Remodelling a minibinder interface on a sigma-70 region 4 protein

The surface covered by the binder is a stretch of helices on which aliphatic side chains and tryptophans lie among glutamates and a few basic residues. It belongs to an RNA polymerase sigma-70 region 4 domain-containing protein from Bacillota, and its partner is a 74-residue minibinder. All structures and binding outcomes described here are predicted by computation, not measured.

Target sequence: MSNKAVCRPKDKRKDEILRGYEYQMELTHSLENELETLIAGATKVTSVITDMPRGGDGLDSGDWIAKWEPLQLQIKAEIEESVKVRVEIMKHLDQVKTPKLRTVLQLTYVECLSQGEIAERMNYSIKQVYNLTNKALEQIKLV

Starting binder sequence: QTLFEFAEEMVKRYGIEMSEEEIKEAVAEFEATEPDLVALVELLDDEDSSSSSSSSSSIRRILGYLIILRALNQ

The two are predicted to dock like this:
């Protein structure tokens, strides 16, 4: 996401608020990495770095079970929040009546694509994506 | 893509010894014990009939992890 010279929309406040789902997806990605690590540990005991110390085999014991309950609650809470935020953003985007303009915003704020990716998908220039984004945001009212 | 398909993908990806029937049971048990989460994800599927959202796949992937971890904990 990042470091290319891509202009943020003119309305910085709307842009910041509507990027709430992108933020949730970053949290979801971090959670996925934690879960992937736990699954890899649970299905195979692979320690490429240290193979001598055989201290604790907590992966299949009570240590794993003790961490399971808080992790389940965290996962559930993050899923519920992510879905809530996505639904709220989709409702805001419904204010945009022109399908082309709504699509640009959906790709930006729900699919979380960069302007370059949107330009490529819609076969537009980056400048045109920027202009369409600004035009579409003008149709959205946030309280 | 259904929760079963995503759970199956993860079982194959990590080499977990679970048959197709065991995966179906794990998914069914999850759906029975977490109906609120399933309902929320299904709400996303009702937003529009056009194409499935790639960003919602992350949420389904998290559910797949939860299903598999829960099965392994048993």
């Amino acid at each position: 996401m990042s470091n290319k010279a891509v202009c943020r929309p003119k309305d910085k406040r709307k842009d910041e608020i509507l990027r709430g789902y992108e933020y949730q997806m970053e949290l979801t990605h971090s959670l996925e990495n934690e879960l992937e690590t736990l699954i890899a540990g649970a299905t195979k005991v692979t320690s490429v770095i240290t193979d001598m110390p055989r201290g604790g085999d907590g992966l299949d014991s009570g240590d794993w079970i003790a961490k399971w309950e808080p992790l389940q609650l965290q996962i559930k809470a993050e899923i519920e929040e992510s879905v809530k935020v996505r639904v709220e953003i989709m409702k805001h985007l419904d204010q945009v009546k022109t399908p082309k303009l709504r699509t640009v915003l959906q790709l930006t704020y729900v699919e979380c694509l960069s302007q370059g990716e949107i330009a490529e998908r819609m076969n537009y220039s980056i400048k045109q994506v920027y202009n369409l984004t600004n035009k579409a945001l003008e149709q959205i009212k946030l309280v | 893509q259904t929760l079963f398909e995503f759970a199956e993908e993860m079982v194959k990806r990590y080499g977990i010894e679970m048959s197709e029937e065991e995966i179906k049971e794990a998914v069914a048990e999850f759906e029975a014990t977490e109906p609120d989460l399933v309902a929320l994800v299904e709400l996303l599927d009702d937003e529009d009939s056009s194409s499935s959202s790639s960003s919602s796949s992350s949420i389904r992937r998290i559910l797949g992890y939860l299903i598999i971890l829960r099965a392994l904990n048993q």

In the starting design, binder helix 4 lays I62, Y65, L66 and L69 along a strip that includes target L35, I39, W64, W68 and I75. Helix 3 places L37, L40 and L44 along the target from K76 to R86, and Y14 of helix 1 reaches target E36. Each variant is made from the best design so far, and its mutations are carried forward only if it improves on that design.

The L37Y/S53Y/I62F variant is predicted to bind far less strongly than the starting design. Originally, binder L37 rests on target K76 and I79, S53 hydrogen-bonds to target E111, and I62 nestles among target T28, L31, E32, L35 and I79. The variant cannot be placed reliably. Aromatic rings may be too bulky at 37 or 62, although their effects cannot be separated.

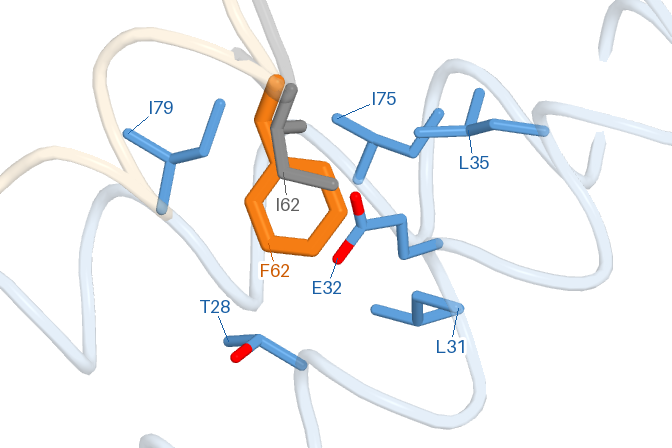
Binder I62F beside target T28, L31, E32 and L35, with the old side chain gray, the new one orange and target residues blue. Here and below, any dashes link polar atoms that lie close in one sampled model; a bond that most other predictions lack is treated as absent in the text.

Between the starting design and the I16E/I59M variant, neither is predicted to be the better binder. Binder position 16 gives up target T43, while position 59 shifts from target M25 to T28. Elsewhere, helix 3 gains contacts and binder S55 loses a hydrogen bond. These changes plausibly cancel, and the starting design is retained.

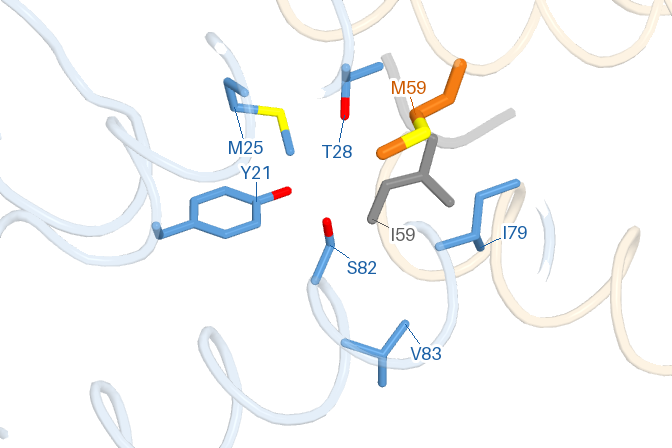
Binder I59M with target Y21, M25, T28 and I79.

Should the binder carry S53N/R61K/L69I/L72G, its predicted affinity falls. Binder K61 preserves the salt bridge to target E32, but N53 lacks the hydrogen bond to target E111, and I69 keeps target W64 and W68 while losing L35, L38 and I39. The thinner packing may contribute, as may glycine, which tends to destabilize helices.

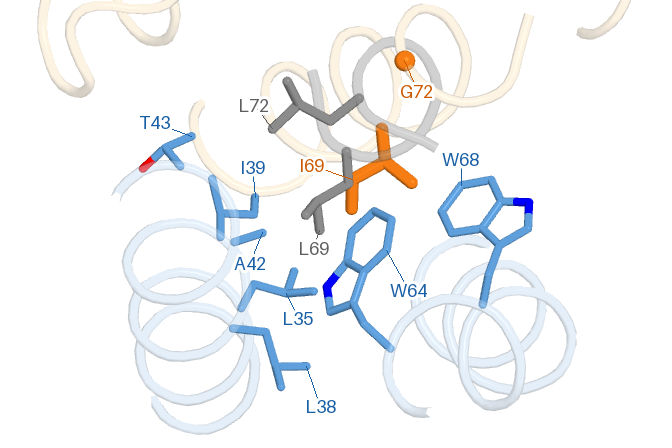
Binder L69I/L72G with target L35, L38, I39, W64 and W68.

Given Y14D/E34T/R61F/L66I, the variant is expected to fall far short of the starting design. It has no dependable bound arrangement. The mutations remove the salt bridges from binder E34 and R61 to target K76 and E32, put an acid where Y14 met target E36, and reshape the leucine lying against target W68, Q72 and I75. Poorer charge matching is one likely cause.

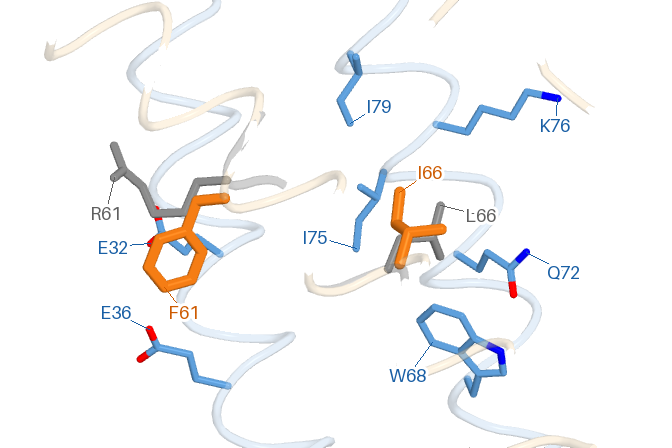
Binder R61F/L66I with target E32, W68, Q72 and I75.

In the model, the S53Y/S56R/Y65V/L69M variant seems to bind about as strongly as the starting design, which is kept. Neither binder Y53 nor R56 makes a lasting contact. Binder V65 retains target L35 and I39 but leaves E32 and E36, while binder M69 retains target I39, W64 and W68. A new hydrogen bond from binder R70 to target Q72 may offset the lost packing. The bond made by binder S53 appears dispensable.

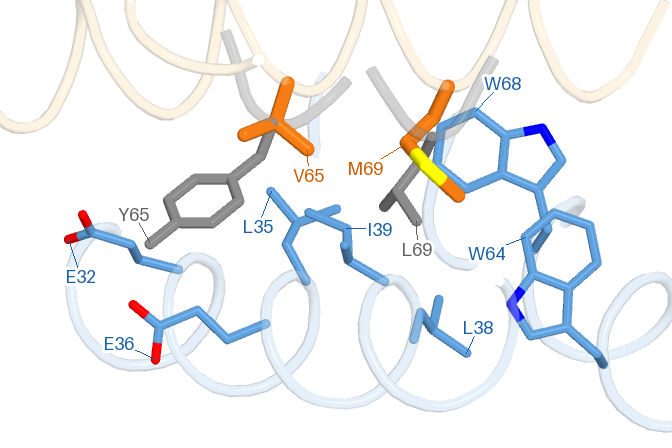
Binder Y65V/L69M with target L35, I39, W64 and W68.

Of the starting design and the L37V/I62L/L63Y/Y65E variant, the better predicted binder is the starting design. Binder L37, I62 and L63 all originally touch target I79, so that nonpolar cluster is altered from several sides. Glutamate at 65 would also face target E32 and E36, where repulsion is plausible, but the variant's placement is too uncertain to confirm it.

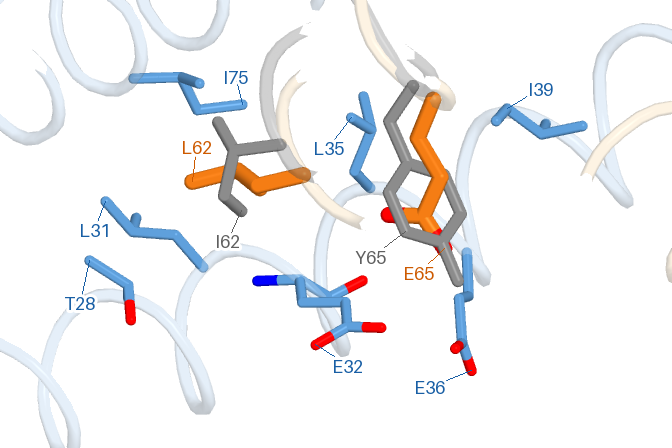
Binder I62L/Y65E with target T28, E32, L35 and E36.

Where S56D/L69K is made, computed affinity slips, and no clear binding mode emerges. Binder S56 only grazes the target, whereas L69 sits among target L35, L38, I39, W64 and W68. The cost of burying a charged lysine there is the likelier explanation.

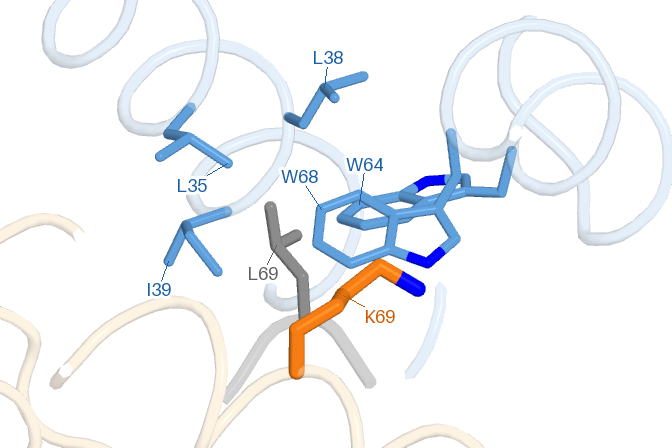
Binder L69K with target L35, L38, I39, W64 and W68.

The L37D/L66F variant is predicted to bind far more weakly than the starting design, and its contacts cannot be assigned with confidence. Aspartate is a poor substitute for a leucine covering target I79, even with target K76 nearby. A rigid phenylalanine may also fit badly where binder L66 meets target W68, Q72 and I75.

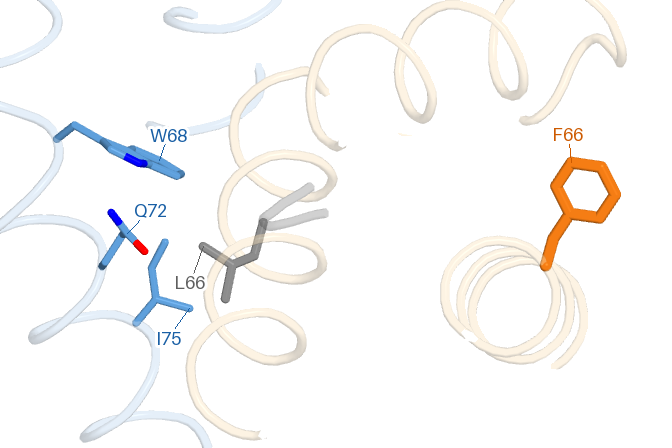
Binder L66F, laid onto the earlier design's pose, with target W68, Q72 and I75.

Between the E34K/L43R/R70K/N73M variant and the starting design, prediction favors the starting design. Binder E34K turns a salt bridge with target K76 into a potential repulsion, L43R adds charge near target V87, and R70K and N73M replace side chains that lean on target W68. With no trustworthy structure for the complex, the loss cannot be apportioned.

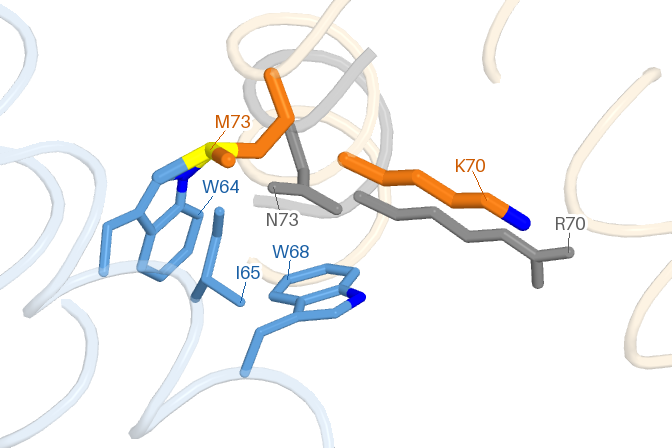
Binder R70K/N73M with target W64, I65 and W68.

Should the binder carry R61K/L63D, its modelled affinity drops, and its position on the target becomes uncertain. Lysine at binder position 61 can still pair with target E32, as an earlier variant shows. Suspicion therefore falls more on L63D, which puts a carboxylate where leucine touched target I79.

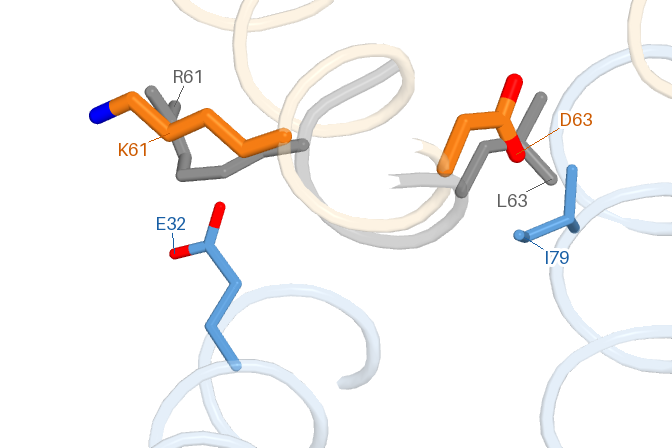
Binder R61K/L63D with target E32 and I79.

Given R61M/L69R/R70A, the variant is expected to bind far less well than the starting design. No convincing complex is obtained. Methionine cannot form the salt bridge to target E32, alanine offers little to target W68, and arginine at 69, like lysine before it, probably suits the nonpolar pocket poorly.

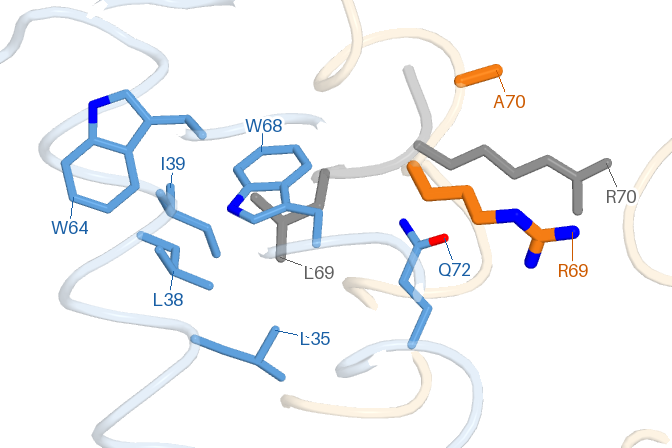
Binder L69R/R70A with target L35, I39, W64 and W68.

Where L66M/R70N is made, predicted affinity climbs. Binder M66 keeps target W68 and I75 and exchanges Q72 for K76. Binder N70 hydrogen-bonds to target W68 and Q72, where arginine simply lay against W68. Binder L72 also gains target W64, although binder N73 leaves target W68. A flexible nonpolar chain paired with a short amide seems to suit this partly polar patch, and the variant becomes the best design so far.

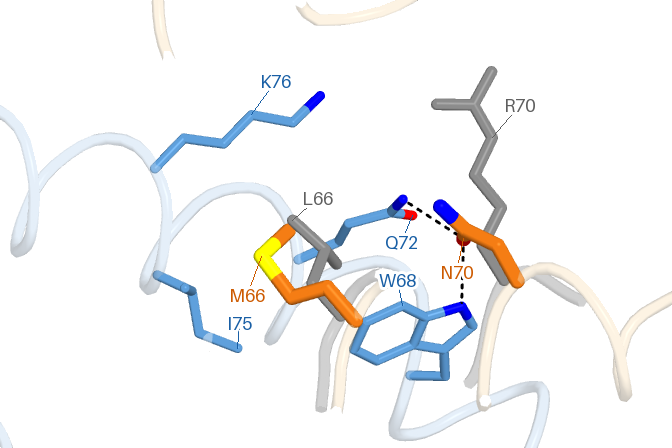
Binder L66M/R70N with target W68, Q72, I75 and K76.

The D48E/I62M variant seems, by prediction, to bind about as strongly as the best design so far. Binder D48 lies near the like charge of target E111, which E48 only brushes. Binder M62 keeps target T28, L31 and L35 and adds E32, I75 and I79. The wider contact brings no evident net benefit, and neither mutation is kept.

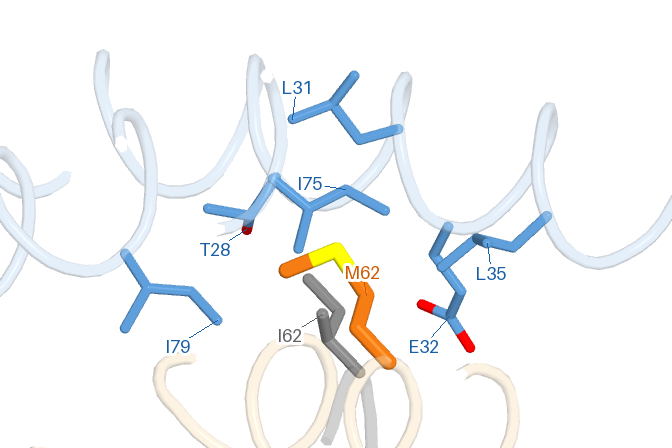
Binder I62M with target T28, L31, L35, I75 and I79.

Of the best design so far and the E34H/D48S/S58R/N70R variant, the former is by far the better predicted binder. Binder R58 gains a salt bridge to target E32, which serine hardly reached. However, binder H34 loses the bridge to target K76, S48 makes only glancing contacts, and R70 gives up the hydrogen bonds to target W68 and Q72. The losses apparently outweigh the new ion pair.

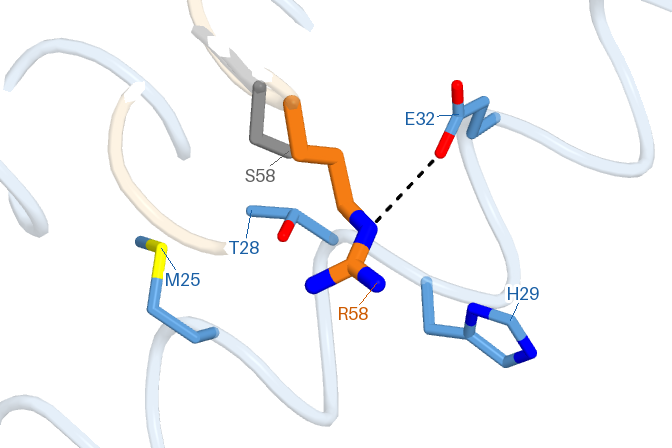
Binder S58R with target M25, T28, H29 and E32.

Should the binder carry L40S/E47L/Y65K, its predicted affinity rises. Binder K65 forms salt bridges with target E32 and E36, replacing tyrosine's hydrogen bond to E36, and still touches target I39. Binder L47 covers target R86 as well as M90, and binder D48 now pairs with R86, while binder S40 largely withdraws from target E80 and V83. Better charge matching is a reasonable explanation, though no mutation is tested alone. All three are carried forward.

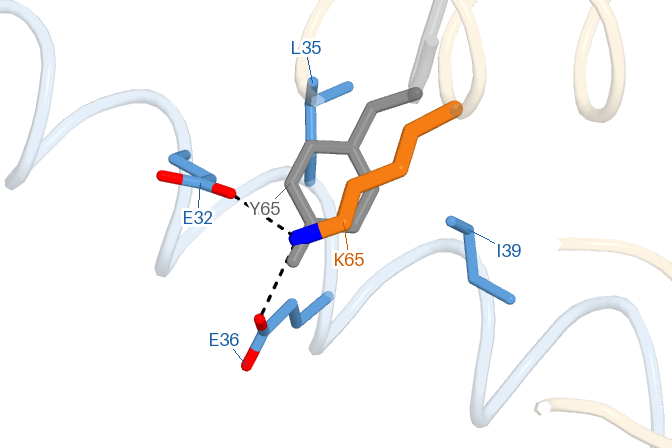
Binder Y65K with target E32, L35, E36 and I39.

Given S40P/D48S/S52G/N70S, the variant is expected to fall far below the best design so far. Binder position 48 loses its salt bridge to target R86, and positions 52 and 70 lose their hydrogen bonds to target E111 and W68, respectively. Binder P40 does contact target V83, but proline may distort helix 3 and compound these polar losses.

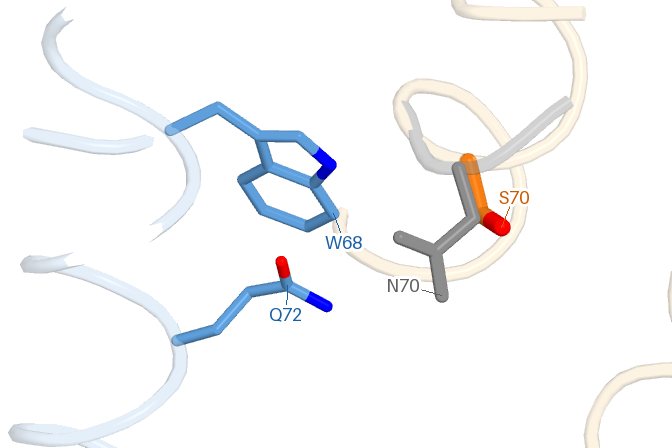
Binder N70S with target W68 and Q72.

Where M10T/Y14H/S58R/N73A is made, computed affinity increases, and all four mutations are kept. In the preceding best design binder Y14 rests only on target I39, whereas H14 also reaches target A40 and hydrogen-bonds to E36. Binder T10 and R58 scarcely meet the target, and A73 preserves the contact with target W64. Histidine makes the most visible gain, but alanine may also help by stabilizing helix 4.

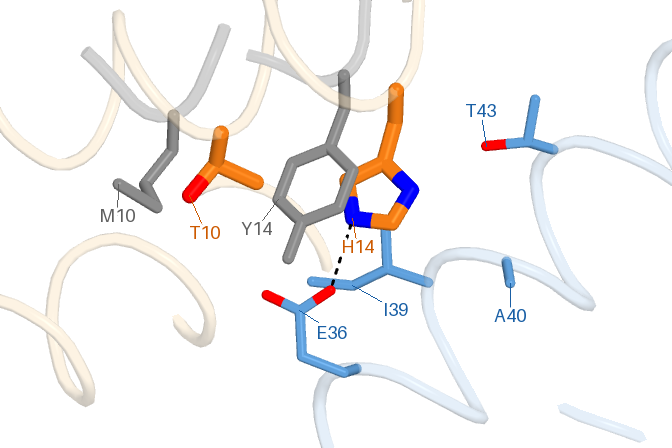
Binder M10T/Y14H with target E36, I39, A40 and T43.

The I16S/I62N variant is predicted to bind less strongly than the best design so far. Binder position 16 is marginal before and after. Binder I62 lies against target T28 and E32, while N62 hydrogen-bonds to the backbone of target T28 and touches E32 and L35. That bond may not repay the cost of removing an amide from water, and binder H14 also loses target A40.

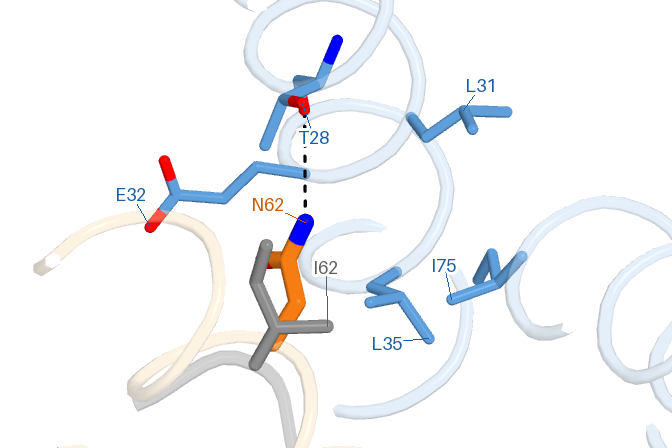
Binder I62N with target T28, L31, E32 and L35.

The best design overall carries M10T/Y14H/L40S/E47L/S58R/Y65K/L66M/R70N/N73A. It is predicted to bind far more strongly than the starting design, through a confidently modelled interface.

Final binder sequence: QTLFEFAEETVKRHGIEMSEEEIKEAVAEFEATEPDLVASVELLDDLDSSSSSSSSSRIRRILGKMIILNALAQ

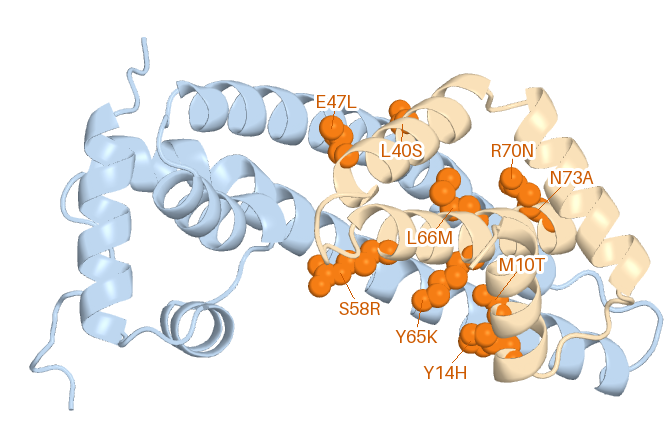
The whole final complex, with the target pale blue, the binder pale orange and side chains that differ from the start as orange spheres.

The predictions favor a binder whose helix 4 presents a nonpolar core: isoleucine or methionine at 62, methionine at 66, and leucine at 69, where methionine is also tolerated. Leucines at binder positions 37, 43, 44 and 47 extend this surface over target I79, V83 and M90. Around it, the favored side chains complement the target's charges, with binder R61 and K65 facing target E32, binder R13, H14 and K65 facing target E36, and binder E34 and D48 facing target K76 and R86, respectively. At binder position 70, asparagine supplies hydrogen bonds to target W68 and Q72.

The predictions disfavor variants that put charge at binder positions 37, 63 or 69, aromatic rings at 37, 62 or 66, an amide at 62, or acids at 14 or 65. The same holds for those that remove the acids at 34 or 48 or put proline or glycine into the contacting helices. Because every variant combines mutations, these preferences remain inferences, but together they point to a well-fitted aliphatic core bordered by matched charges and hydrogen bonds.